# Shaping a nanobody against the KH domain of Era

The nanobody covers a surface where strands meet helices on the KH type-2 domain of the GTPase Era from Syntrophus aciditrophicus. The structures and binding outcomes described here are computed predictions, not measurements.

Target sequence: THKEIPYSSAVVVDAFKEDEARNLIRISATINVEKESQKGIIIGKKGTMLKEIGTRARVDMEKFFATRIFLELFVRVRK

Starting nanobody: EVQLVESGGGLVKPGGSLRLSCAASGFTFSIYAMAWFRQAPGKEREFVSAILVYGSTYYADSVKGRFTISRDNAKNSLYLQMNSLRAEDTAVYYCAADAENIIQLLEYGGAEYWGQGTLVTVSS

The two are predicted to dock like this:
Amino acid sequence: THKEIPYSSAVVVDAFKEDEARNLIRISATINVEKESQKGIIIGKKGTMLKEIGTRARVDMEKFFATRIFLELFVRVRK
Amino acid sequence: EVQLVESGGGLVKPGGSLRLSCAASGFTFSIYAMAWFRQAPGKEREFVSAILVYGSTYYADSVKGRFTISRDNAKNSLYLQMNSLRAEDTAVYYCAADAENIIQLLEYGGAEYWGQGTLVTVSS
């Protein structure tokens, strides 16, 4: 998007695990925001913005690692 | 063609139990996040429970401790064990699926595929 979101958001990778049996990488990550209003912006109506963010991240990571990615993504308010 | 077909609904007395099933076809079940929703007459559809691909489970506060979600990837099936049923659990229960493993997407009703629903009535 071209609209600036406050850079107070932080992304933390909570887990990174190779699953050789399924030939994929499991990644869990959390988007930390400072306020509930920022959480609502990131999620969007019916989760549509969060889905777009997650799909783009997964596809980009699949290209980077040349491997299938399972991405679990969470948005959390953290002060 | 993707299909999600719920079953196991019925009439049960308060305090009773039911087990719902959702049979999935038309997609690779083992890599989809799955969820249950419900809709009571005159109310908006609400999130009940979800299970992500690697087994993490999530529950609405109103059902925690009473409902258990599970999946069987070999049978392409999702389950909801409902115990200690109350009148407020009366609703049409829907199975839902999405390719992204994002719990808050599911909680906000963003799932890609939906079943037709199975009716659960809890009444004396």

Both chains are numbered sequentially, without an antibody numbering scheme. The binder's CDR1 and CDR2 loops lie on the strands around target Phe70, while CDR3 reaches from target Val75 across to the helix bearing Lys51, Thr55 and Arg58.

Each variant is built on and compared with the template, the best design so far. Swapped residues always belong to the binder, and the partners they touch belong to the target.

## The strand face and the neighboring helix

Y54F removes the hydroxyl from a CDR2 tyrosine resting on Leu24, Arg26 and Phe70. In predicted binding, this is an improvement over the start, and the variant becomes the template. Phe54 keeps the same partners, while binder Gln104 gains contact with Ile43. The largely nonpolar patch may prefer a ring without a polar tip.

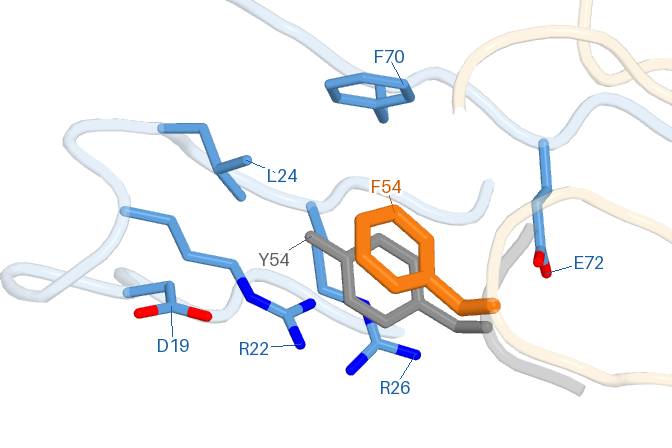
Y54F, with the old side chain gray, the new one orange, and target residues including Leu24, Arg26 and Phe70 blue. Only one of the repeated predictions is pictured each time, with dashes for its possible hydrogen bonds; some don't hold up in repeat predictions, and the text doesn't count them.

L105V shortens a CDR3 leucine that lies against Gly47 and Lys51. For this variant, modelled binding improves greatly, and the swap is kept. Val105 touches Leu50 and Lys51, binder Gln104 reaches Phe74, and the backbone of binder Gly110 hydrogen-bonds to Lys51. The smaller side chain probably lets the loop settle against the helix.

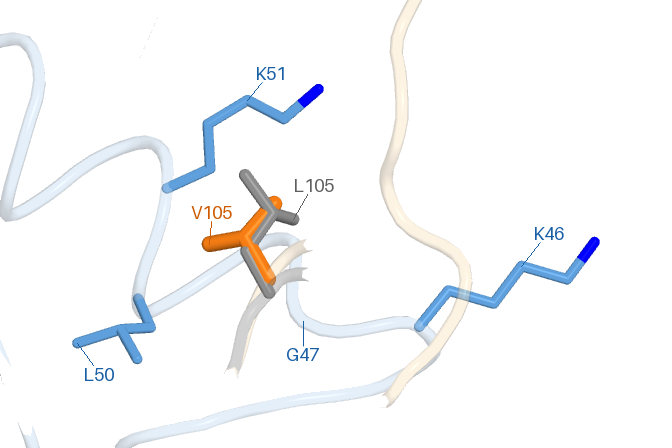
L105V beside target Gly47, Leu50 and Lys51.

F54Y returns the hydroxyl to the ring lying on Leu24, Arg26 and Phe70. Its predicted effect is to weaken binding, so Phe54 stays. Tyr54 hydrogen-bonds to Asp19 and touches Arg22 but leaves Leu24. The new bond apparently does not repay the lost nonpolar packing.

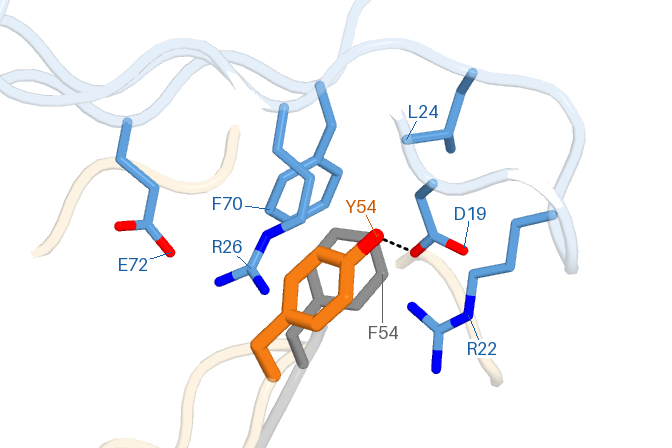
F54Y with target Asp19, Arg22, Leu24, Arg26 and Phe70.

## The charged face of the helix

E112D shortens a CDR3 glutamate that only grazes Lys51. The modelled interface is plausibly as stable as before, and the template is unchanged. Asp112 forms a salt bridge with Lys51 and binder Glu100 packs against Arg58, but binder Gly110 loses its bond to Lys51. These changes may cancel.

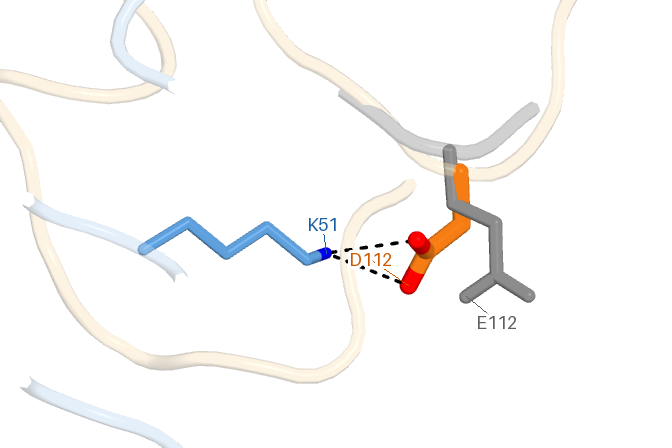
E112D beside target Lys51.

E100R, N101F and G110S alter CDR3 together. Glu100 hydrogen-bonds to Thr55 and pairs with Arg58, Asn101 bonds to Glu72, and the Gly110 backbone bonds to Lys46 and Lys51. In predicted binding, the set is a large step backward. The binder cannot be placed reliably, so its contacts are unknown, although repulsion between Arg100 and target Arg58 could contribute.

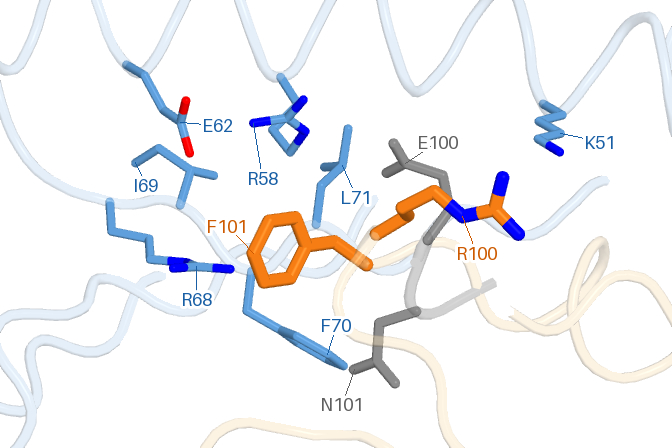
N101F and E100R near target Lys51, Arg58 and Phe70.

E100T, N101G and I102N replace the same glutamate and asparagine, plus the CDR3 isoleucine touching Leu50 and Leu73. For this variant, computed binding deteriorates sharply. Thr100 touches Lys51 instead of Thr55 and Arg58, and Gly101 has no lasting partner. Asn102 bonds to the Leu73 backbone but sets a polar group against Leu50. Any of these changes could be costly.

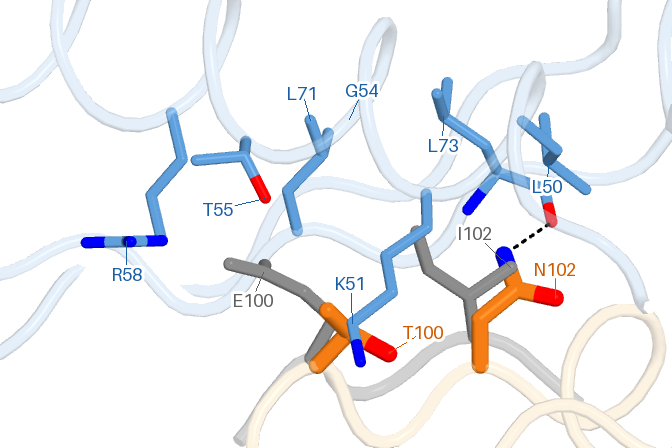
E100T and I102N with target Leu50, Thr55, Arg58 and Leu73.

## Along the strand from Phe70 to Val75

I31D puts a charge in place of the CDR1 isoleucine on Phe70. The swap is predicted to leave binding about as it is, and is not carried forward. Asp31 forms a salt bridge with Arg68 in the adjoining loop, which may offset the lost packing.

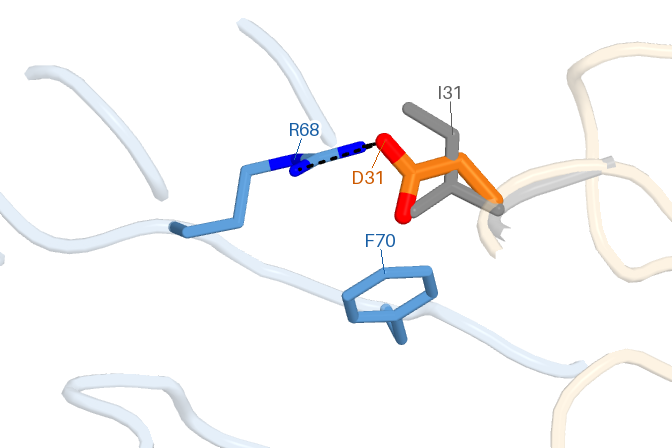
I31D with target Arg68 and Phe70.

L52N, F54Y and E100T change a CDR2 leucine that brushes Glu72, the ring on Leu24 and the glutamate paired with Arg58. The resulting interface is expected to be far less stable. Asn52 bonds to Glu72, but binder Asn101 no longer does. Tyr54 leaves Leu24, and Thr100 lacks the salt bridge. F54Y is unfavorable alone, so it probably explains part of the decline.

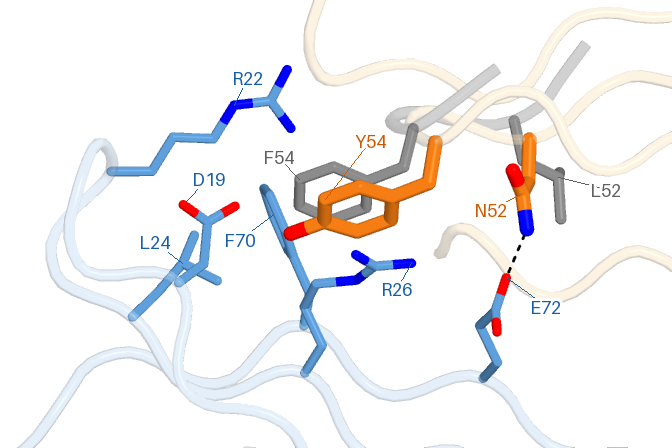
F54Y and L52N near target Leu24, Phe70 and Glu72.

Q104F replaces the CDR3 glutamine that lies against Phe74 and Val75 and hydrogen-bonds to the Val75 backbone. In modelled binding, it falls far behind the template. No dependable bound arrangement emerges. A phenyl ring cannot supply the amide's hydrogen bond, which may anchor the loop.

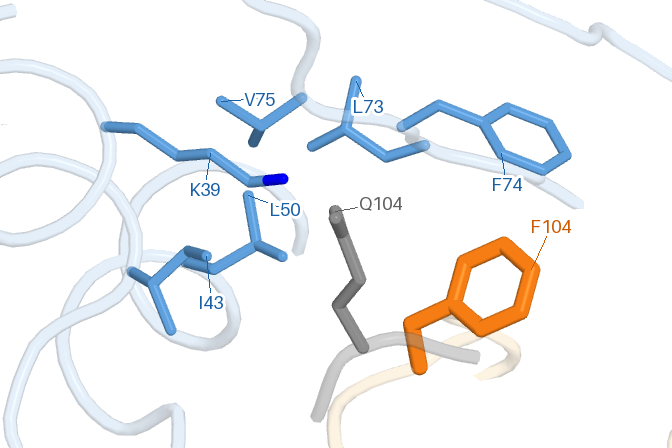
Q104F near target Ile43, Phe74 and Val75.

I31T, V53Y and G110S change the CDR1 isoleucine and CDR2 valine on Phe70, plus the glycine bonded to Lys46 and Lys51. Predicted binding for this variant worsens greatly. Thr31 and Tyr53 still touch Phe70, Tyr53 adds Arg22 and Leu24, and Ser110 bonds to Lys46 but not Lys51. Binder Asn101 loses Glu72. The loops may be displaced, though no single swap can be blamed.

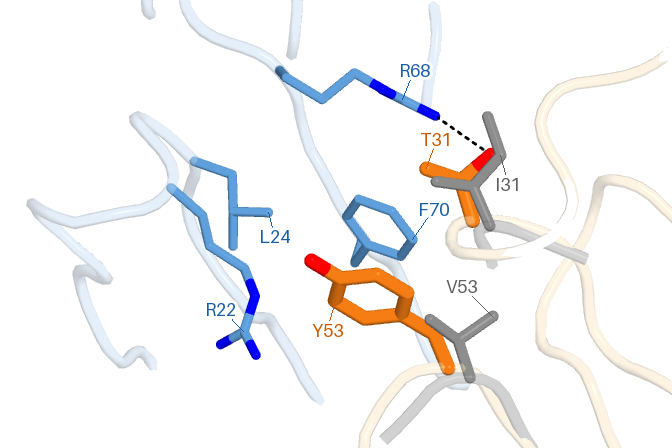
V53Y and I31T with target Arg22, Leu24, Arg68 and Phe70.

F54V trades the ring on Leu24, Arg26 and Phe70 for a small branched side chain. Its computed effect is to weaken binding severely. Val54 misses Leu24, while binder Ile31 loses Phe70 and binder Asn101 loses Glu72. The position seems to need reach as well as nonpolar character.

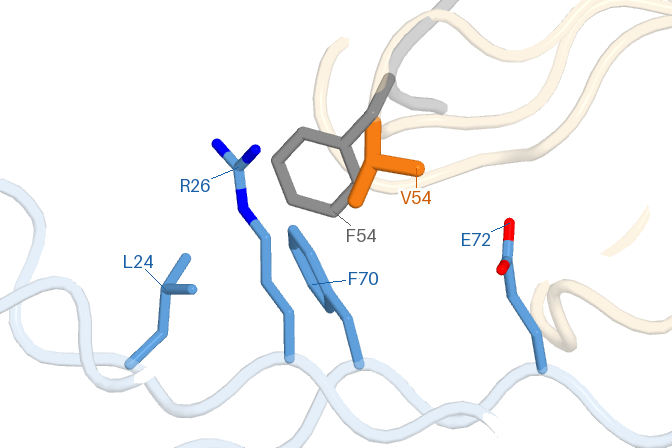
F54V against target Leu24, Arg26 and Phe70.

Q104I removes the amide that sits by Phe74 and bonds to the Val75 backbone. The interface afterward is predicted to be much less stable. Ile104 contacts Ile43 and Leu50 instead, and binder Asn101 and Gly110 lose their bonds to Glu72 and Lys46, respectively. Nonpolar packing elsewhere appears a poor substitute for holding the strand.

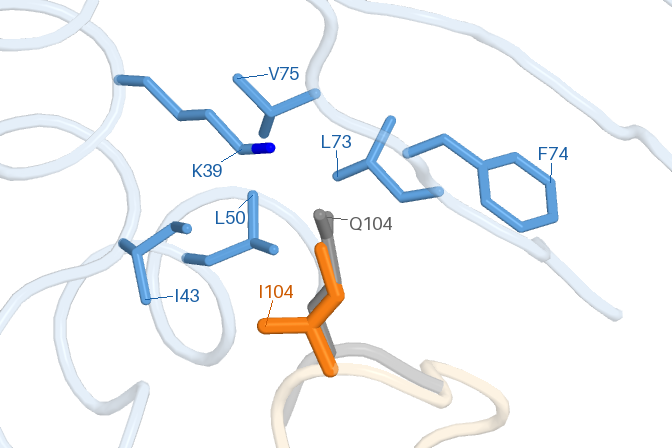
Q104I among target Ile43, Leu50, Phe74 and Val75.

## Across the strands, loops and helices

V53L, E100S and I102N alter the valine on Phe70, the glutamate on Thr55 and Arg58, and the isoleucine on Leu50 and Leu73. In computed binding, this is a major setback. Leu53 retains Phe70, Ser100 touches only Lys51, and Asn102 again bonds to the Leu73 backbone. The resemblance to the earlier I102N variant suggests that losing Glu100, Ile102 or both matters.

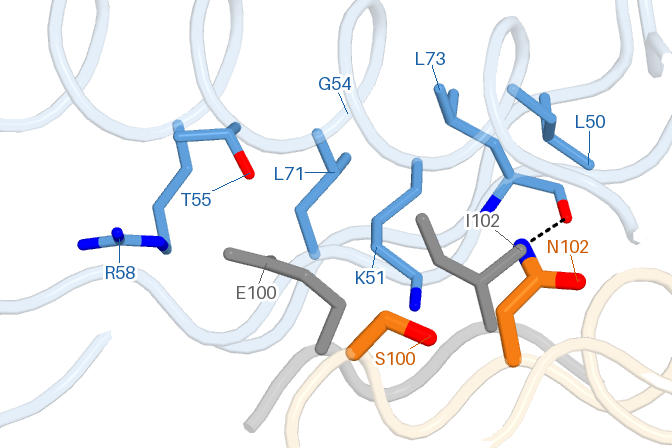
E100S and I102N with target Leu50, Lys51, Arg58 and Leu73.

F54D, Q104F and Y108W replace the ring on Leu24, the glutamine bonded to Val75, and a CDR3 tyrosine resting on Ile43 and Lys46. For this variant, binding is expected to deteriorate steeply. Its placement is too uncertain to assign contacts. Q104F is very damaging alone, and a small, charged Asp54 probably suits the nonpolar patch poorly.

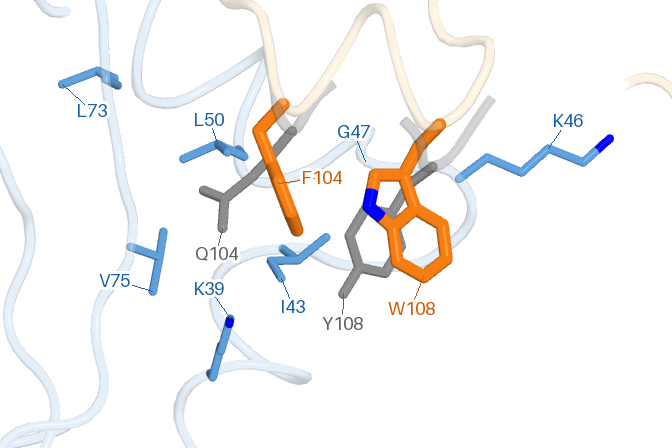
Q104F and Y108W near target Ile43, Lys46 and Val75.

L52P introduces proline where the CDR2 leucine makes only glancing contact with Glu72. The swap weakens predicted binding greatly. Pro52 has no consistent partner, and binder Asn101 and Gly110 lose their bonds to Glu72 and Lys51, respectively. Because proline restricts the backbone and lacks an amide hydrogen, the likely cause is altered loop shape.

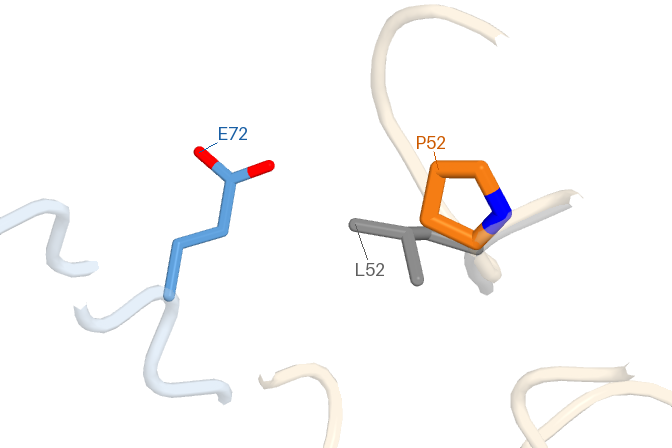
L52P beside target Glu72.

A99R, G109Y and E112D all fall in CDR3, where Ala99 has no regular partner, Gly109 skims Lys46, and Glu112 grazes Lys51. The modelled interface is plausibly more stable, and this variant becomes the template. Arg99 forms a salt bridge with Glu62 and lies against Arg58, despite the nearby positive charges of Arg58 and Arg68. Tyr109 covers Gly47, Thr48 and Lys51, and Asp112 pairs with Lys51. Binder Ile102 gives up Leu50, and binder Tyr108 gives up Lys46. Since E112D alone is neutral, the gain probably involves Arg99, Tyr109 or both.

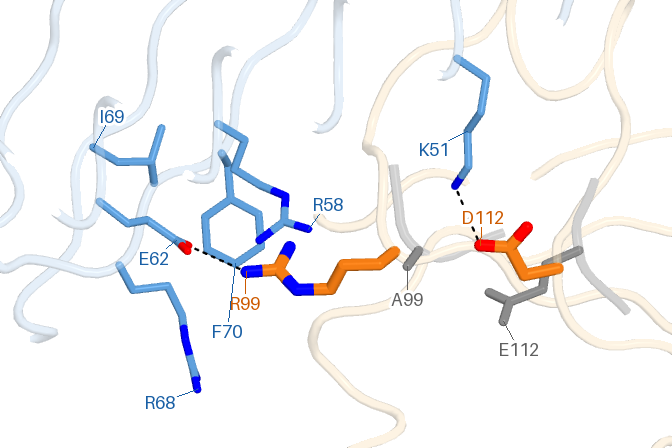
A99R and E112D with target Lys51, Arg58, Glu62 and Arg68.

## The whole interface

The best design carries Y54F, A99R, L105V, G109Y and E112D. It is predicted to bind far better than the start, with a confidently modelled interface.

Final sequence: EVQLVESGGGLVKPGGSLRLSCAASGFTFSIYAMAWFRQAPGKEREFVSAILVFGSTYYADSVKGRFTISRDNAKNSLYLQMNSLRAEDTAVYYCAADRENIIQVLEYYGADYWGQGTLVTVSS

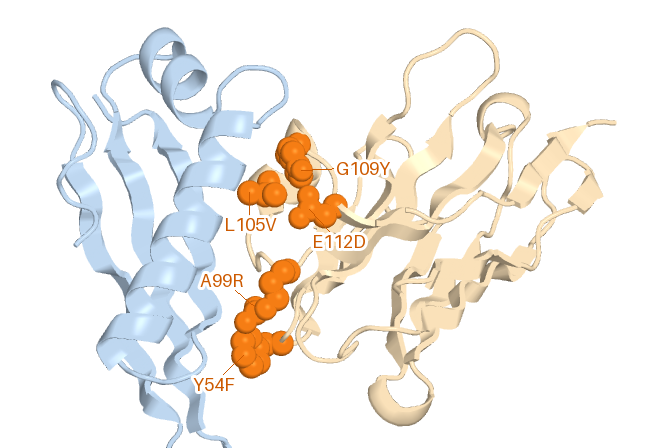
The final complex, with the target pale blue, the binder pale orange, and side chains that differ from the start as orange spheres.

On the target's strands, the predictions favor phenylalanine at binder position 54, spanning Leu24, Arg26 and Phe70, and glutamine at 104, bonded to the Val75 backbone. Binder Val53, Ile102 and Ile103 add nonpolar packing, and binder Asn101 bonds to Glu72. Position 31 accepts either isoleucine or aspartate.

Along the helix, they favor a compact valine at binder position 105. The best design also matches the charges there: binder Asp98 and Asp112 meet target Lys51, Glu100 meets target Arg58, and Arg99 meets target Glu62. Binder Tyr108 and Tyr109 cover the adjacent surface.

The predictions argue against tyrosine or valine at 54, nonpolar replacements at 104, and proline at 52. Replacing binder Glu100, Ile102 or Gly110 also looks risky, although that evidence comes only from combined swaps.